Client: How can a nanobody grip a surface that mixes acidic and basic side chains with exposed aromatic and aliphatic ones? The site is on a recombinase from Shewanellaceae, possibly just one domain of it.
The target is: MIEEELTEQQLENLKEENDSLLKEFEEWLLATGLKQTTVNTHVSNVEFFVNDYLLAYDGVRPEDGIDEISYFMGSWFIRKALWASIGSLKSNAASFKKFYTFLYEKGLIGSEDLETLKQTIKLGMTDWLDELEDCDSLSDDFF
The starting nanobody is: DVQLVESGGGLVQPGGSLRLSCAASESSISLYAMAWYRQGPGEQRELVAVILTSGSTEYADSVKGRFTISRDNAKNMVYLLMSNLRPEDTAVYYCNRFGGTPWGQGTQVTVSS

In silico complex, binder last:
Amino acid sequence: MIEEELTEQQLENLKEENDSLLKEFEEWLLATGLKQTTVNTHVSNVEFFVNDYLLAYDGVRPEDGIDEISYFMGSWFIRKALWASIGSLKSNAASFKKFYTFLYEKGLIGSEDLETLKQTIKLGMTDWLDELEDCDSLSDDFF
Amino acid sequence: DVQLVESGGGLVQPGGSLRLSCAASESSISLYAMAWYRQGPGEQRELVAVILTSGSTEYADSVKGRFTISRDNAKNMVYLLMSNLRPEDTAVYYCNRFGGTPWGQGTQVTVSS
């Protein structure tokens, strides 16, 4: 069997699936009573991760993305995203916990996967924030 | 692999404007965040602007308010509209997938009186 590299059509189909899933996620978040602006932030954070990172680089599906969280948060996002900040890292963390809880409730991941996601964030966050501070070279964040 | 060709650079006076174009071929850009980078003489290449697959944009502080990135997925094009140009904007400008390699030839922008 040839190692399958995804065709452009397959990637387009995956993007359509991601966009549909993101719409369902938006609805799920609204059902929890969050303000639309807060919902928009969570959806935008997850959309960037699943479409602009997971899909774009390796064609990885959202339910298979938990293993990518540590590198995304601790390295790629910090170095690549113009908006990377203490606030956006914490915002991403909150969004990913909600998103993977949503996937668990849909039956797309199991409880072990959800726990792995939560532990990855819990154990990694301090190091990720320290890495961000090092990149900012003693940022004058009080300005 | 998508192939990217930058154009639209040139010599312009301070305060002037230029529109850079990035023509993509071989593959669609619709699935990717796209970005403009620049490299001045003796400097590291730096990110200037990014446009996400959602259409959302972000800019380096040095160009915010003066530059506008846009995309036309149907034409497979990315653009950078540069206004109120300054001598420090002088650089070779490159288009790429956000975070992507390899690099094209770029297009030279020179801001000089």
């Amino acid at each position: 069997m040839i190692e399958e590299e995804l065709t452009e059509q397959q990637l387009e189909n995956l993007k359509e699936e991601n966009d549909s899933l993101l719409k369902e996620f938006e609805e799920w978040l609204l059902a929890t009573g969050l303000k639309q602006t807060t919902v928009n932030t969570h959806v935008s954070n997850v959309e960037f991760f699943v479409n602009d990172y997971l899909l774009a680089y390796d064609g990885v599906r959202p339910e298979d993305g938990i293993d990518e969280i540590s590198y995304f948060m601790g390295s790629w996002f910090i170095r690549k995203a113009l908006w990377a900040s203490i606030g956006s890292l914490k915002s991403n963390a909150a969004s990913f916990k909600k998103f993977y809880t949503f996937l668990y409730e849909k039956g797309l991941i199991g409880s072990e996967d959800l726990e792995t996601l939560k532990q990855t964030i819990k154990l990694g966050m301090t190091d990720w924030l320290d890495e961000l501070e090092d990149c900012d070279s003693l940022s004058d964040d009080f300005f | 692999d998508v192939q990217l060709v930058e154009s639209g650079g040139g010599l312009v006076q301070p305060g002037g404007s230029l529109r850079l174009s990035c023509a993509a071929s071989e593959s669609s850009i619709s699935l990717y965040a796209m970005a403009w980078y620049r490299q001045g003489p003796g400097e590291q290449r730096e990110l200037v602007a990014v446009i996400l697959t959602s259409g959302s944009t972000e800019y380096a502080d040095s160009v915010k308010g003066r530059f506008t990135i846009s995309r036309d997925n149907a034409k497979n094009m990315v653009y950078l509209l540069m206004s109120n140009l300054r001598p420090e904007d002088t650089a070779v400008y490159y288009c790429n997938r956000f975070g992507g390699t390899p690099w094209g030839q770029g297009t030279q922008v020179t801001v000089s009186s």

Consultant: It has to cover greasy groups without stranding polar ones away from water. All structures and binding effects here are computed from modelled interfaces, not measured. Numbering runs sequentially along each chain, not by an antibody scheme. Each round makes a replacement in the template, meaning the best design so far.

Client: In the binder's CDR3, F98 rests against target F48, W76 and K80, and its backbone hydrogen-bonds to target Y57. Does F98→S favour binding or disfavour it?

Consultant: It strongly disfavours it, by prediction. The variant has no dependable docked position. Serine probably cannot fill the space a phenyl ring occupies among those aromatics.

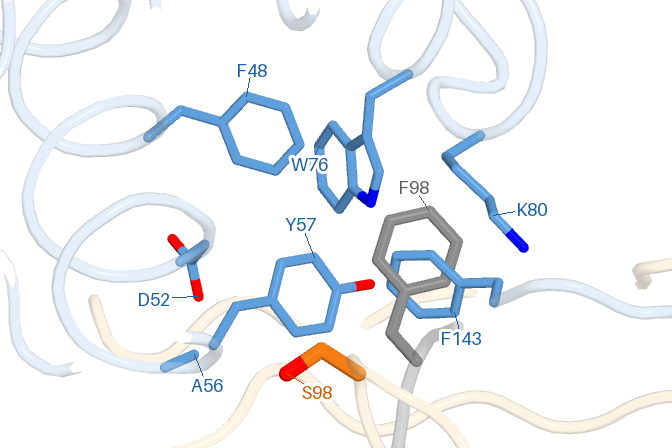
F98→S beside target F48, Y57, W76 and K80, with the old side chain gray, the new one orange and target residues blue. Only one of the repeated predictions is pictured each time, with dashes for its possible hydrogen bonds; the text counts only contacts that most of the models share.

Client: L31 in CDR1 lies against the target's helical L11, E12 and K15. In what direction, if any, would L31→Y move binding?

Consultant: Sharply downward, as modelled, and the binder's placement becomes uncertain. A rigid phenol may be too bulky where leucine fits against the helix.

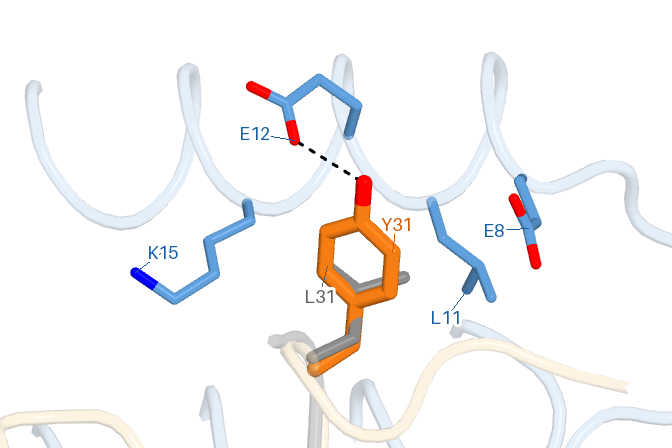
L31→Y with target E8, L11, E12 and K15.

Client: S54 in CDR2 only grazes target E47. Does S54→T compromise binding relative to the template?

Consultant: Yes, severely, in the prediction. No reliable arrangement emerges. So faint a contact does not explain why an added methyl costs so much.

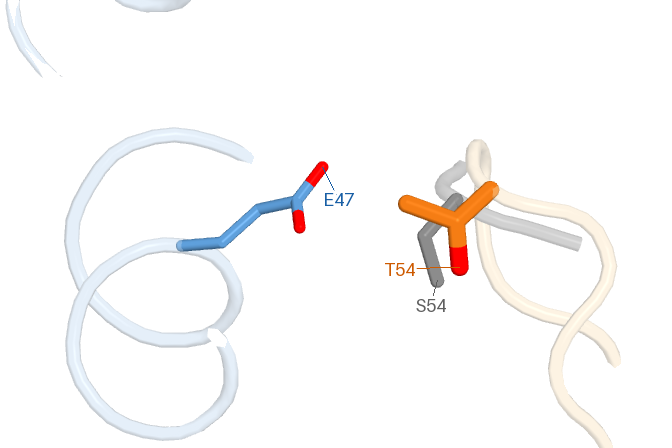
S54→T, laid onto the earlier design's pose, near target E47.

Client: Y59, also in CDR2, just brushes target L82. Following Y59→F, how does the binder compare with the template?

Consultant: It is predicted to bind comparably. Phenylalanine brushes L82 too, so the hydroxyl seems to contribute little. The template keeps Y59.

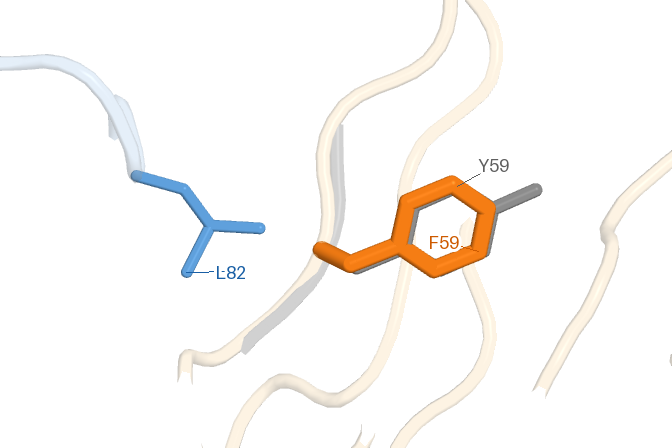
Y59→F near target L82.

Client: Next door, E58 leans on L82 and W83 in a target loop. Is the effect of E58→W on affinity positive, negative or null?

Consultant: Strongly negative, as computed, with no trustworthy complex. Those neighbours are hydrophobic, but an indole may be too large to sit beside them.

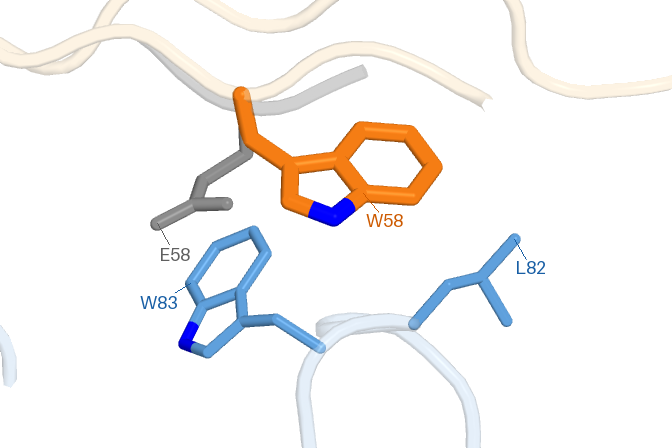
E58→W with target L82 and W83.

Client: Y32 in CDR1 covers target A56. Verdict on Y32→K?

Consultant: Predicted to be highly detrimental. The binder finds no convincing seat. A flexible, charged chain is probably a poor substitute for a ring over alanine's methyl.

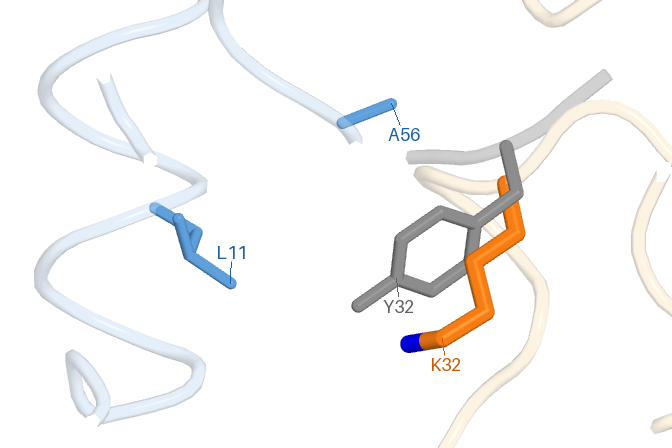
Y32→K with target L11 and A56.

Client: Back to S54 and its glancing contact with target E47. Does S54→L favour binding or disfavour it?

Consultant: The prediction heavily disfavours it, and the docking is again unresolved. Threonine and leucine are both larger than serine, so room may be limited, though the contacts do not establish that.

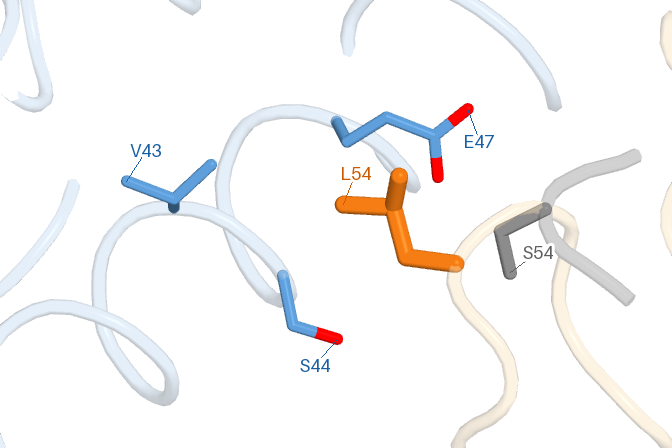
S54→L with target V43, S44 and E47.

Client: S28 in CDR1 hydrogen-bonds through its backbone to target E8. Which way, if any, would S28→N move binding?

Consultant: Upward, in the model. N28 keeps that bond and adds one to target E12. The longer amide probably reaches a carboxylate that serine cannot, one helical turn along from E8. N28 enters the template.

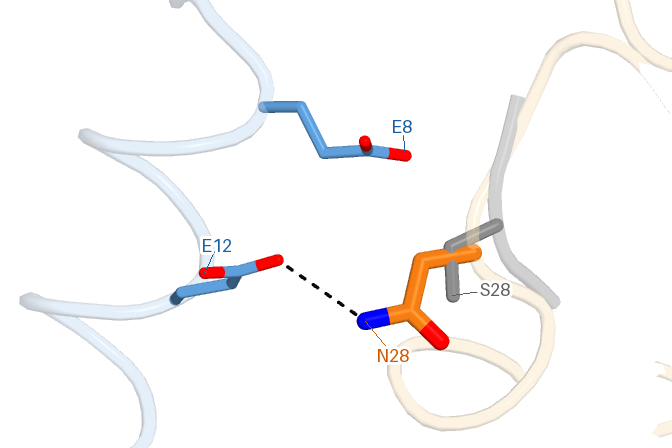
S28→N with target E8 and E12.

Client: Its neighbour S27 has only a light contact with target E8. Does S27→K compromise binding?

Consultant: No, it is predicted to roughly match the template. K27 forms a salt bridge with target E5, but an exposed ion pair may barely repay the cost of shedding water and restraining lysine. S27 stays.

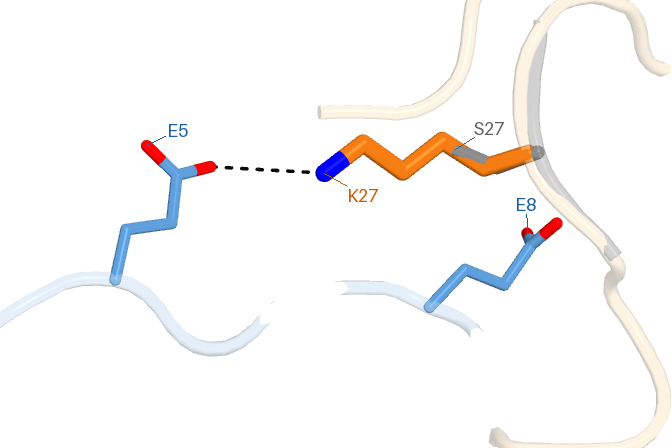
S27→K with target E5 and E8.

Client: Take E58 again, against target L82 and W83. Following E58→H, how does the binder compare?

Consultant: It is expected to bind better than the template. H58 keeps both contacts, and binder S54 now settles against target E47. A compact, mostly neutral ring plausibly suits this hydrophobic loop better than a carboxylate, without tryptophan's bulk. H58 is carried forward.

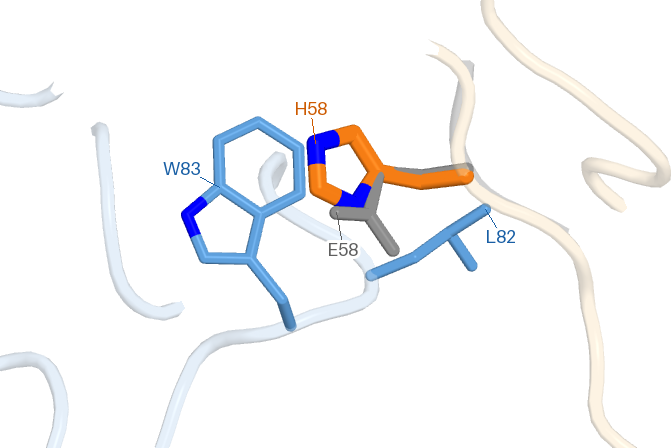
E58→H with target L82 and W83.

Client: With H58 now against target L82 and W83, is the effect of H58→W positive, negative or null?

Consultant: The computed effect is strongly negative. W58 touches W83 but loses L82, and binder L52 also loses W83. The larger ring seems to disturb the surrounding fit, consistent with the earlier tryptophan result.

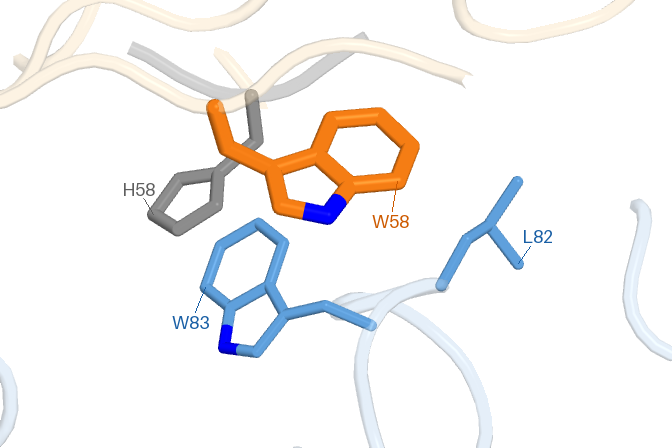
H58→W with target L82 and W83.

Client: L31 still sits against target L11, E12 and K15. Verdict on L31→R?

Consultant: Very detrimental, according to the prediction. R31 keeps those contacts and forms a salt bridge with target E8, while binder A33 and G99 gain backbone hydrogen bonds to target D52 and Y57, respectively. But binder N28 loses its hold on E8, and binder T53 leaves target K15. Like tyrosine, arginine may be too big, shifting the loops at a cost the new bonds cannot cover.

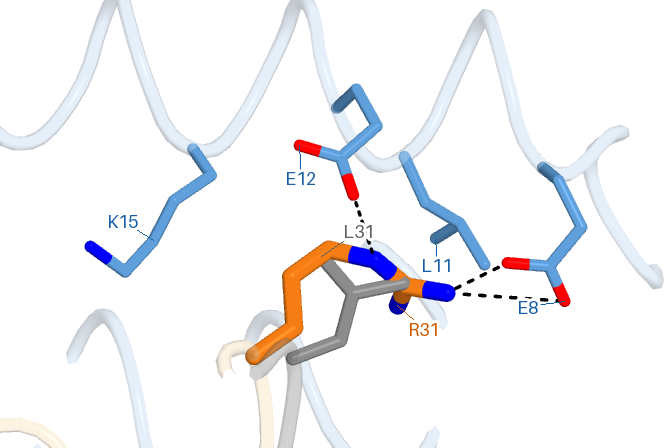
L31→R with target E8, L11, E12 and K15.

Client: And Y32, lying over target A56: does Y32→S favour binding or disfavour it?

Consultant: It greatly disfavours it, as modelled. S32 makes no lasting contact with the target. Taken with lysine, this suggests that the broad ring matters and a hydroxyl alone is not enough.

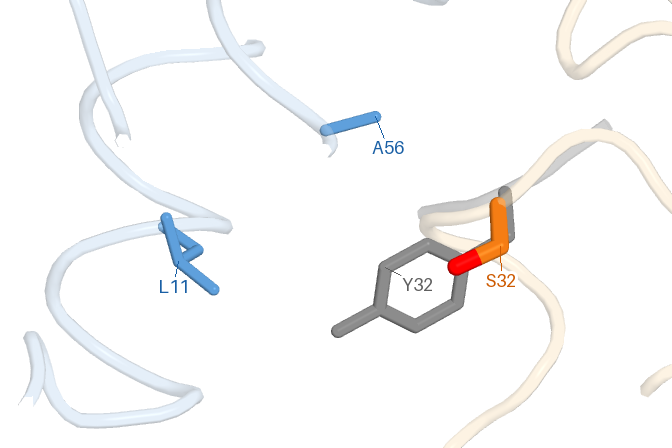
Y32→S with target L11 and A56.

Client: T53 in CDR2 touches target K15 and D52, hydrogen-bonding to D52 through both backbone and side chain. In what direction, if any, would T53→V move binding?

Consultant: Steeply downward, by prediction. Valine keeps the nonpolar contacts and the backbone bond, but the side-chain bond disappears, as does binder F98's backbone bond to target Y57. Since the shapes are so alike, the likely cause is a methyl facing the carboxylate in place of a hydroxyl.

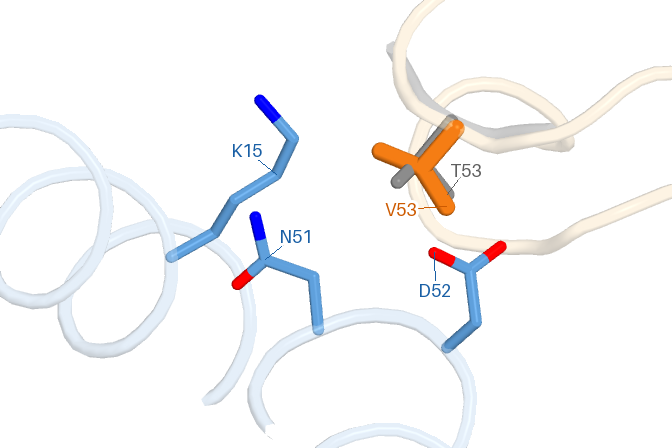
T53→V with target K15, N51 and D52.

Client: G99 in CDR3 scarcely reaches target Y57. Does G99→T compromise binding?

Consultant: No, it is a large predicted improvement. T99 nestles against Y57, binder F98's backbone bond switches from Y57 to target K80, and binder T53 loses its contact with target K15. Threonine probably supplies surface that glycine lacks, and may also steady the loop. T99 joins the template.

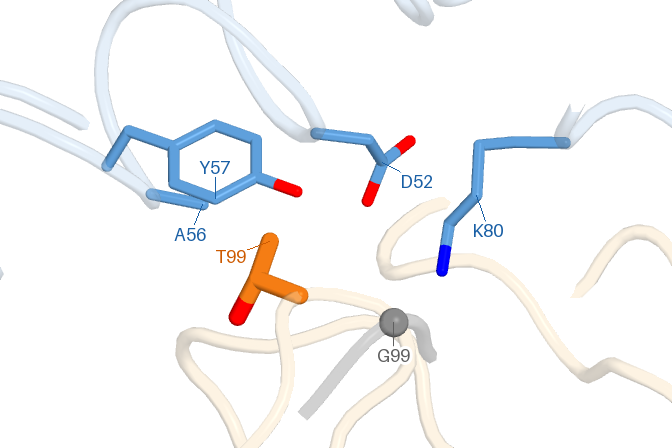
G99→T with target D52, A56, Y57 and K80.

Client: L52 in CDR2 fits against target F48 and W83. Following L52→F, how does the binder compare?

Consultant: It is predicted to bind much worse. F52 retains both partners, and binder A33 and V50 pick up contacts with target D52 and W83, respectively, but binder H58 loses target L82. The ring may force its neighbours into a poorer fit, though the contacts only partly explain so large a drop.

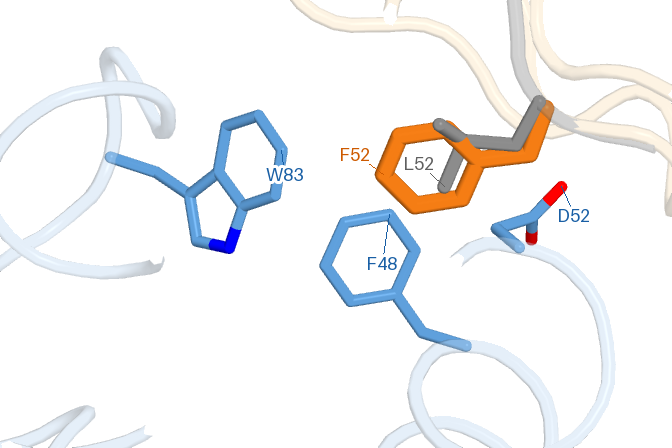
L52→F with target F48, D52 and W83.

Client: F98 now lies against target F48, W76 and K80, with its backbone bonded to K80. Is the effect of F98→V positive, negative or null?

Consultant: Negative, in the model. V98 holds on to W76 alone, although binder T99 gains a contact with target A56. Valine is hydrophobic but, like serine, apparently too short to span this patch. F98 stays.

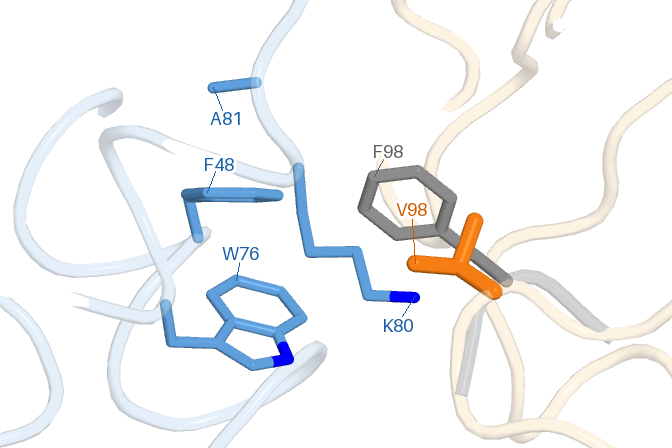
F98→V with target F48, W76, K80 and A81.

Client: Which design comes out best overall?

Consultant: The one combining S28→N, E58→H and G99→T. It is predicted to bind far better than the starting nanobody, with a confidently modelled interface.
Its sequence is: DVQLVESGGGLVQPGGSLRLSCAASESNISLYAMAWYRQGPGEQRELVAVILTSGSTHYADSVKGRFTISRDNAKNMVYLLMSNLRPEDTAVYYCNRFTGTPWGQGTQVTVSS

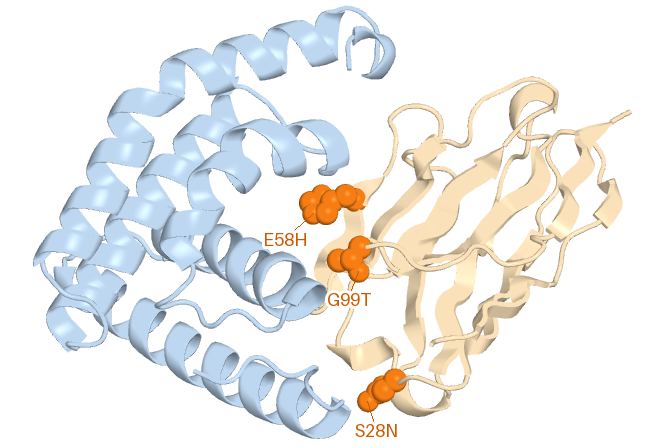
The final complex, with the target pale blue, the binder pale orange and the side chains that differ from the start as orange spheres.

Client: So what does this target want from a binder?

Consultant: The predictions favour closely fitted nonpolar contacts with well-placed hydrogen bonds. In CDR3, that means a phenyl ring at binder position 98 against target F48, W76 and K80, and threonine at 99 against target Y57. In CDR2, they favour leucine at 52 against target F48 and W83, a hydroxyl at 53 for target D52, a small serine at 54, and a modest ring such as histidine at 58 beside target L82 and W83. In CDR1, they favour asparagine at 28 by target E8 and E12, leucine at 31 against the helix, and tyrosine at 32 over target A56.

They argue against extra bulk at binder positions 31, 52, 54 and 58, giving up the rings at 32 and 98, and removing the hydroxyl at 53. Positions 27 and 59 tolerate the replacements tried, and neither new salt bridge, from 27 or from 31, brings a predicted gain in binding.